Mutations in a minibinder against a DUF3368 domain-containing protein

The binder covered a surface of helices, loops and a short stretch of strand on a DUF3368 domain-containing protein from Anaerolineae, where nonpolar side chains lay among arginines and glutamines. All structures and effects described here came from prediction, and none was confirmed by experiment.

Target sequence: MATGLVLVDNTVLTNYALIARPDLVTDLRGVEFATTPEVMAEYQAGVTGRGMPVAVWDSLPQLTLNPAELRFADRLLPRLGRGERSCLAVAVHRQGAIACDDAVARREAQRLGLIVTGTIGILVVNIRQTRLTIADGNAILAGLIALGYRSPLADLSDLI

Starting binder, 64 residues: MELDRFRLGADTVSLKQLSPDVFAVLLQNDDDPARDMEYVSRATREEAEAAYRFRVRFVERRNA

In silico complex, binder last:
């Protein structure tokens, strides 16, 4: 499902809002990004106190969990947040991938057989779609690191 | 450092070690960058190899 549905968690949404580049998520071709009301509630709580506009993600679809997905989410690791559990449940039941940066959530996604990407992966795909240069991507990554993003790397060149 | 790679048609899956505890698994398509997916994580080598094998199977299924 590389060109199918990708569920986006709060940390990825927050990162792209912080750098004022929601277009790098919403305008990516061949990928159908979506989130959940649970993630959006977490996002709104986190950004409202920081003065950032909530409307940044108005065009991003929010997928409501059906009863089977809700039951599945309730059985996931209690350490996972409600947003993370909702994304995992939808991705499993709708054969989607997940974009998340949290190590526990990424490991659980992999255990569940999901394709996992994240903040760095979205930058890389934008570079490969020629929407960014490598220099642009590295500058964005440096900005995220300066704002507190704990990146495993600082240079995207080896990923292109 | 590239540890392994798999190619089927235009799809390439590669496993790279970027540092002792950082690995990348890249799924890239020569003809269509929209099919690209990337996994970069702090991980053990065993975890990274499992992620690599999973993506190889994914490529095999989608080209079957």
């Amino acid at each position: 499902m590389a060109t199918g549905l990708v569920l986006v968690d709060n940390t990825v949404l927050t990162n792209y809002a912080l750098i004022a580049r929601p277009d790098l998520v919403t305008d990516l071709r061949g990928v159908e990004f979506a989130t959940t009301p649970e993630v959006m509630a977490e996002y709104q709580a986190g950004v409202t106190g920081r003065g950032m506009p909530v409307a940044v993600w108005d065009s991003l679809p929010q997928l409501t969990l059906n009863p089977a997905e809700l039951r599945f989410a309730d059985r996931l690791l209690p350490r996972l947040g409600r947003g993370e559990r909702s994304c995992l449940a939808v991705a499993v039941h709708r054969q989607g991938a997940i974009a998340c940066d949290d190590a526990v959530a990424r490991r659980e996604a992999q255990r569940l057989g999901l394709i996992v990407t994240g903040t760095i992966g979205i930058l890389v795909v934008n570079i490969r779609q020629t929407r960014l240069t490598i220099a642009d991507g590295n500058a964005i990554l440096a900005g995220l690191i300066a704002l507190g993003y704990r990146s495993p790397l600082a240079d995207l060149s080896d990923l292109i | 450092m590239e540890l392994d790679r798999f190619r089927l048609g235009a799809d390439t899956v590669s496993l790279k070690q970027l540092s002792p505890d950082v690995f990348a698994v890249l799924l890239q398509n020569d003809d269509d960058p929209a099919r690209d997916m990337e996994y970069v994580s702090r991980a053990t080598r065993e975890e990274a190899e499992a992620a690599y094998r999973f993506r190889v199977r994914f490529v095999e299924r989608r080209n079957a």

Mutated positions always belong to the binder. Each round began from, and was compared with, the best design so far.

(1) Mutating Q to E at position 28, in the third strand, was predicted to be damaging, and was dropped. The glutamine had rested against target R128 and hydrogen-bonded to the backbone of target L159. The mutant could not be placed reliably, perhaps because glutamate cannot donate a hydrogen bond as the amide can.

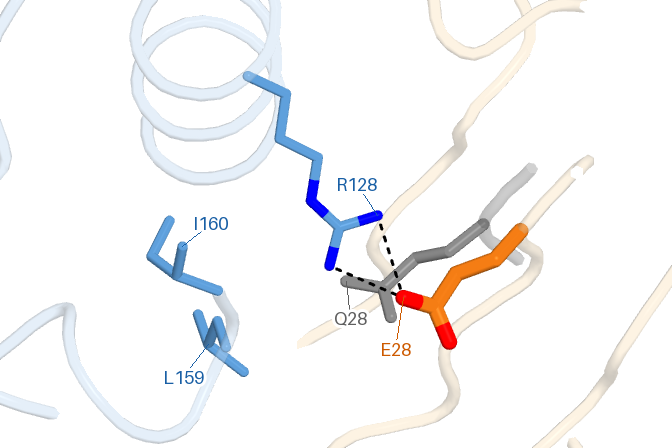
Q to E at position 28 with target R128, L159 and I160; close-ups show the old side chain in gray, the new in orange and target residues in blue. Here and below, any dashes link polar atoms that lie close in one sampled model; only those that persist from model to model count as bonds in the text.

(2) Together, E to Q at position 38 and R to T at position 55 were computed to be favorable, and both were carried forward. In the fourth strand, Q38 kept the backbone hydrogen bond to target T117 and the packing against V124, and added G121. Helical position 55 gave up target I115 and V116. Binder Q28 gained a bond to the target I160 backbone, while binder Y39 loosened from target R106 and Q110. Removing charges beside nonpolar residues may have helped, but neither mutation was tested alone.

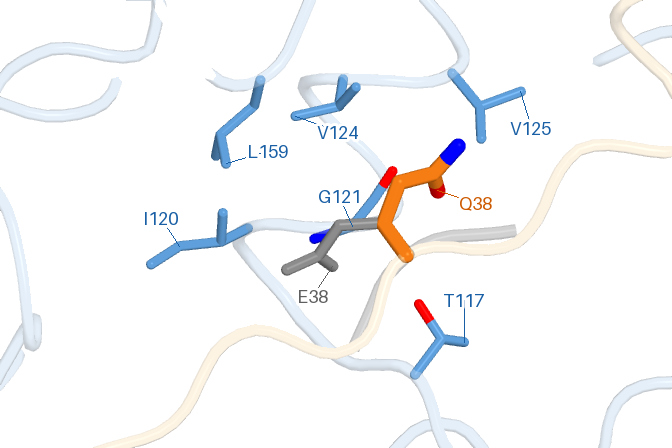
E to Q at position 38, with target T117, G121 and V124.

(3) L to W at position 18, in the second strand, was predicted to destabilize the complex severely and was discarded. The leucine had only grazed target L153, D158 and L159. No dependable binding mode emerged with tryptophan, suggesting too little room for its rings.

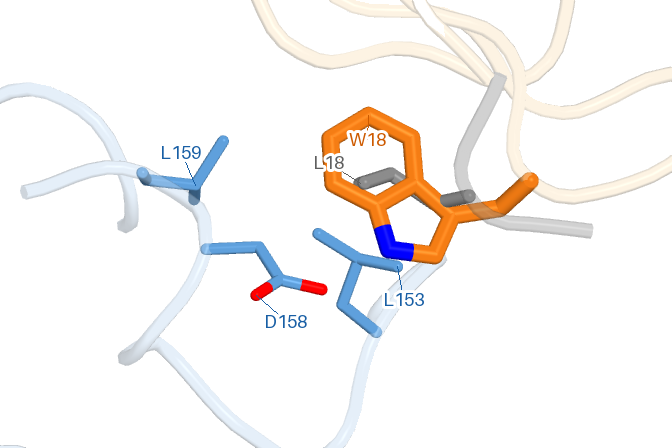
L to W at position 18, with target L153, D158 and L159.

(4) F to W at position 54, in the helix, was predicted to be tolerated, with no real gain, so phenylalanine stayed. It had covered target G113, L114 and I115. Tryptophan lost L114 but hydrogen-bonded to the G113 backbone, plausibly an even trade.

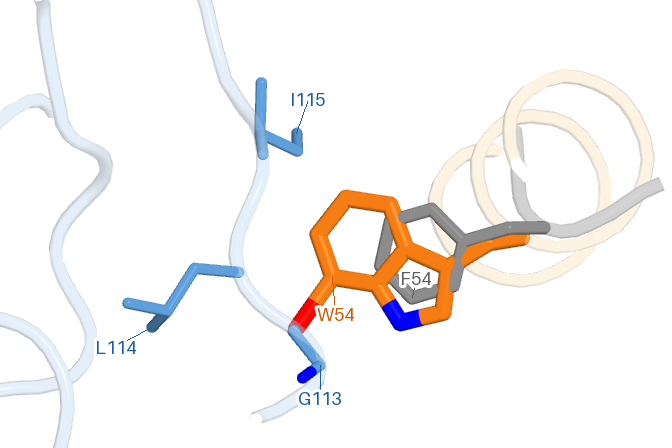
F to W at position 54, with target G113, L114 and I115.

(5) Combining Y to S at position 39 with R to L at position 62 underperformed in silico, and neither was kept. In place of tyrosine's light contacts, serine hydrogen-bonded to target R106 and the V116 backbone, while the helical leucine settled against target M1. Binder Q28 lost its bond to target I160. The new contacts evidently did not compensate, though which mutation was responsible remained unclear.

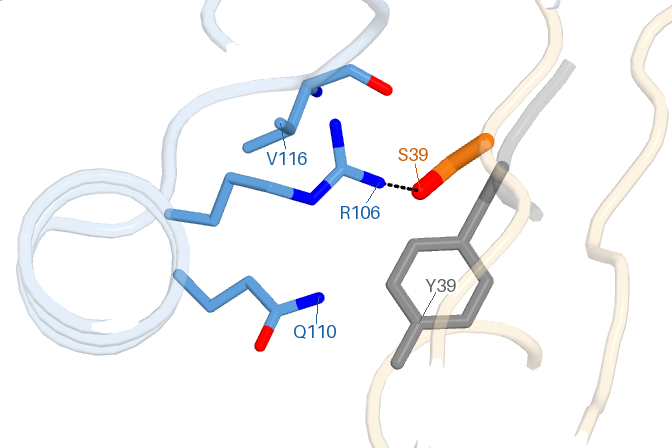
Y to S at position 39, with target R106, Q110 and V116.

(6) Y to F at position 39 was disfavored by the calculation and set aside. The binder shifted, taking this fourth-strand residue from the fringe of target R106, Q110 and V116 into contact with I120, P152, L153 and L159. Binder P33 left target R128 and Q129. Without its hydroxyl, the ring may have favored the nonpolar patch at the loop's expense.

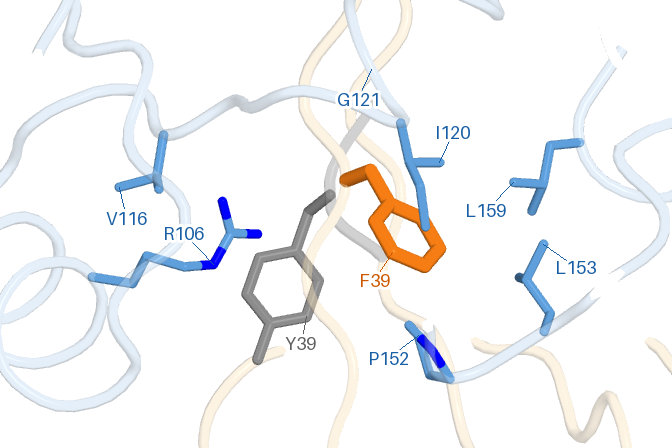
Y to F at position 39, with target R106, I120, P152, L153 and L159.

(7) Pairing Q to Y at position 28 with R to L at position 61 was predicted to be highly damaging, and was rejected. Q28 had bonded to the backbone of target L159 and I160, whereas helical R61 had merely brushed target M1. The mutant's placement was uncertain. Loss of the amide was a plausible cause, as in round 1, but was not isolated.

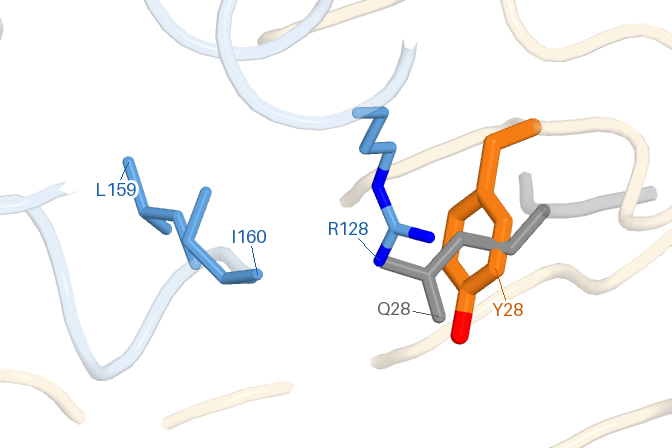
Q to Y at position 28, with target R128, L159 and I160.

(8) With D to S at position 36 and R to I at position 61, the design was computed to be very unfavorable and went no further. The loop aspartate had formed a salt bridge with target R128, which neutral serine cannot do. No trustworthy complex was obtained, and the substitution at 61, near target M1, may also have contributed.

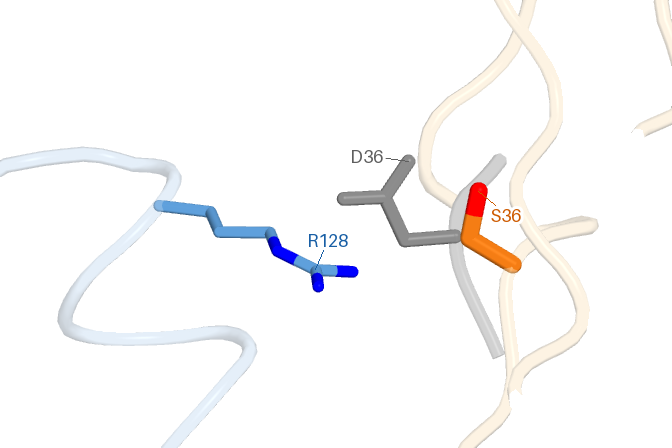
D to S at position 36, with target R128.

(9) R to K at position 62 underperformed in silico, so arginine remained. Both side chains only skimmed target M1. Binder Y39 recovered its contacts with target R106 and Q110, and binder P33 lost target Q129. These distant changes offered no clear explanation.

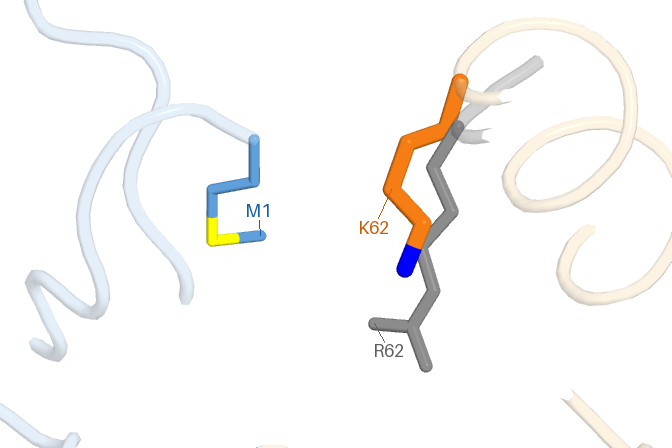
R to K at position 62, with target M1.

(10) R to H at position 42 and E to Y at position 47 were jointly predicted to destabilize the complex, and were not adopted. In the fourth strand, histidine lay against target P152 as arginine had. In the helix, tyrosine replaced a salt bridge to target R107 with simple packing. Losing that charge pair may have mattered, although the two effects were not separated.

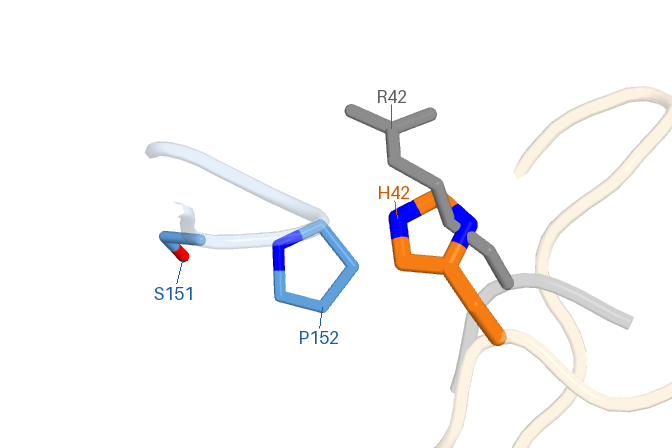
R to H at position 42, with target S151 and P152.

(11) Q to N at position 38 was predicted to be strongly advantageous and was incorporated into the best design so far. The shorter amide retained the backbone bond to target T117 and the packing on V124, but released G121. Binder L18 now packed against target L159, binder N29 made a backbone bond to target R128, and binder Q28 let go of target I160. A smaller side chain may have seated the strand better; the same three changes elsewhere had appeared in round 10, so they alone did not explain the gain.

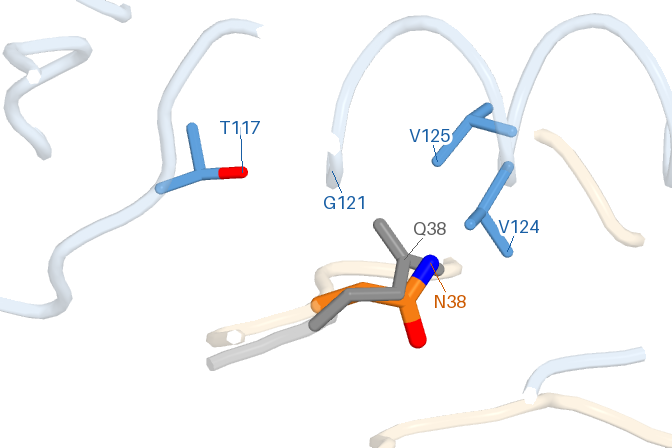
Q to N at position 38, with target T117, G121 and V124.

(12) Two loop mutations, A to P at position 34 and D to T at position 36, were heavily disfavored by the calculation and abandoned. Position 34 moved from target R29 to R128 and Q129. Threonine touched target R128 without the former salt bridge, and binder P33 slid from that arginine to target R29. The lost charge, the stiffer backbone or both could have rearranged the loop.

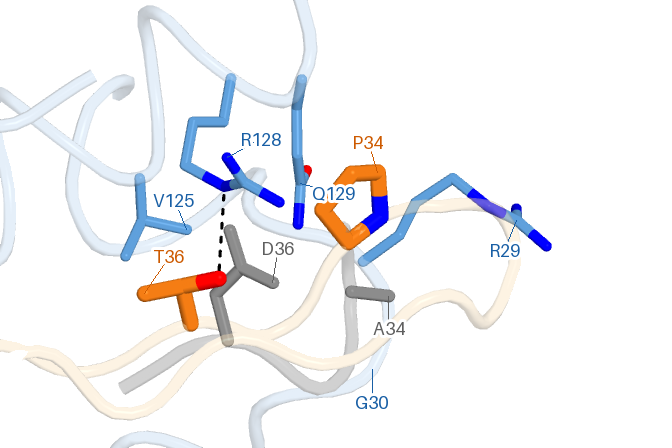
A to P at position 34 and D to T at position 36, with target R29, R128 and Q129.

(13) R to F at position 42 was computed to be markedly unfavorable and was not retained. Arginine had packed against target P152, whereas phenylalanine met target Q110. A rigid ring may have suited this site less than a flexible chain, although histidine had kept the P152 contact.

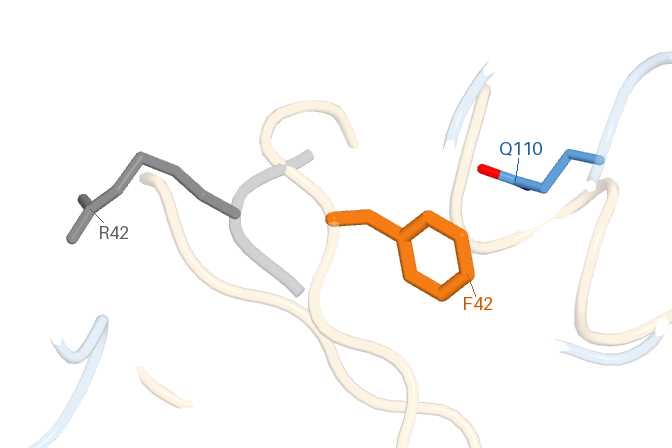
R to F at position 42 with target Q110, the old binder being superimposed on the new pose.

(14) The pair S to T at position 41 and F to Y at position 58 underperformed badly in silico and was dropped. Strand position 41 exchanged a faint contact with target R106 for one with P152, while helical position 58 stayed on target I115. The binder shifted, and its V22 left target P152 as its N29 and P33 lost contacts with target R128. Either small addition could have prompted the move.

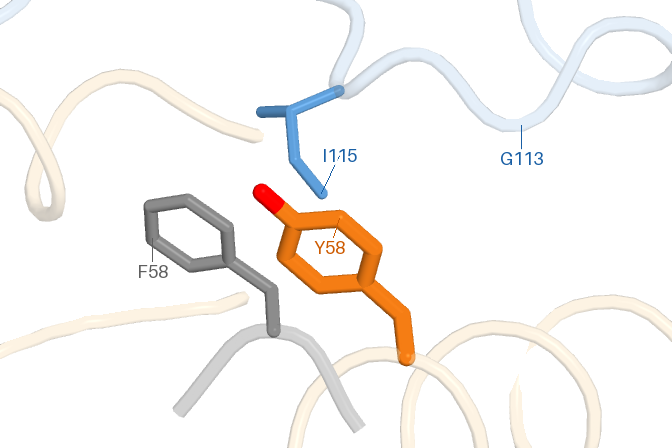
F to Y at position 58, with target G113 and I115.

(15) D to F at position 36 plus E to Y at position 47 was predicted to destabilize the complex greatly, and both were discarded. Phenylalanine packed against target V125, and tyrosine against target R107 and Q110, hydrogen-bonding to the latter. Both salt bridges vanished, as did the bond from binder Q28 to target L159. Aromatic packing apparently could not replace these polar contacts.

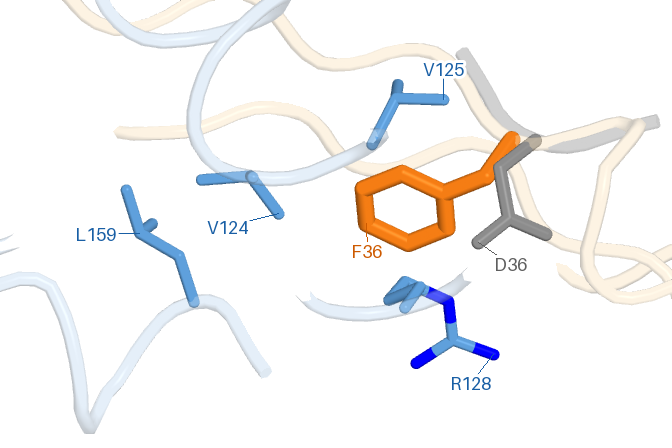
D to F at position 36, with target V124, V125 and R128.

(16) P to I at position 33 was predicted to be severely damaging, so proline stayed. Isoleucine still lay against target R128 and Q129, but binder N29 lost its backbone bond to R128, and binder A34 moved from target R29 to G30. Proline's rigidity may have held the loop in shape.

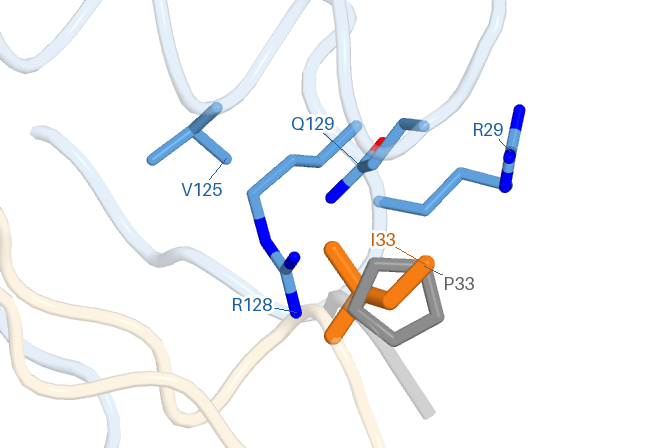
P to I at position 33, with target R128 and Q129.

The best design overall came from round 11 and carried N38 and T55. It far outperformed the starting binder in silico, with a confidently predicted interface.

Final sequence: MELDRFRLGADTVSLKQLSPDVFAVLLQNDDDPARDMNYVSRATREEAEAAYRFTVRFVERRNA

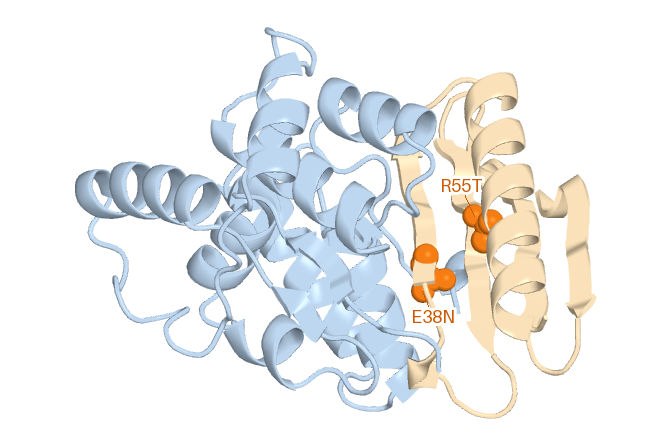
The final complex, with the target in pale blue, the binder in pale orange and side chains differing from the start as orange spheres.

The predictions favored a binder whose fourth strand made backbone hydrogen bonds to target T117 and R106, through positions 38 and 40, with a short neutral amide at 38. Aliphatic binder residues L18, V22, L26 and V40 covered target I120, P152 and L159, while M37, F54 and F58 covered target I115; tryptophan was tolerated at 54. Around target R128, the calculations preferred glutamine at binder position 28 and proline at 33. They also appeared to favor acids at 36 and 47, opposite target R128 and R107, although these were only replaced alongside other mutations. The predictions argued against tryptophan at 18, an acid at 28, phenylalanine at 39 or 42, lysine at 62, and trading salt bridges for extra packing.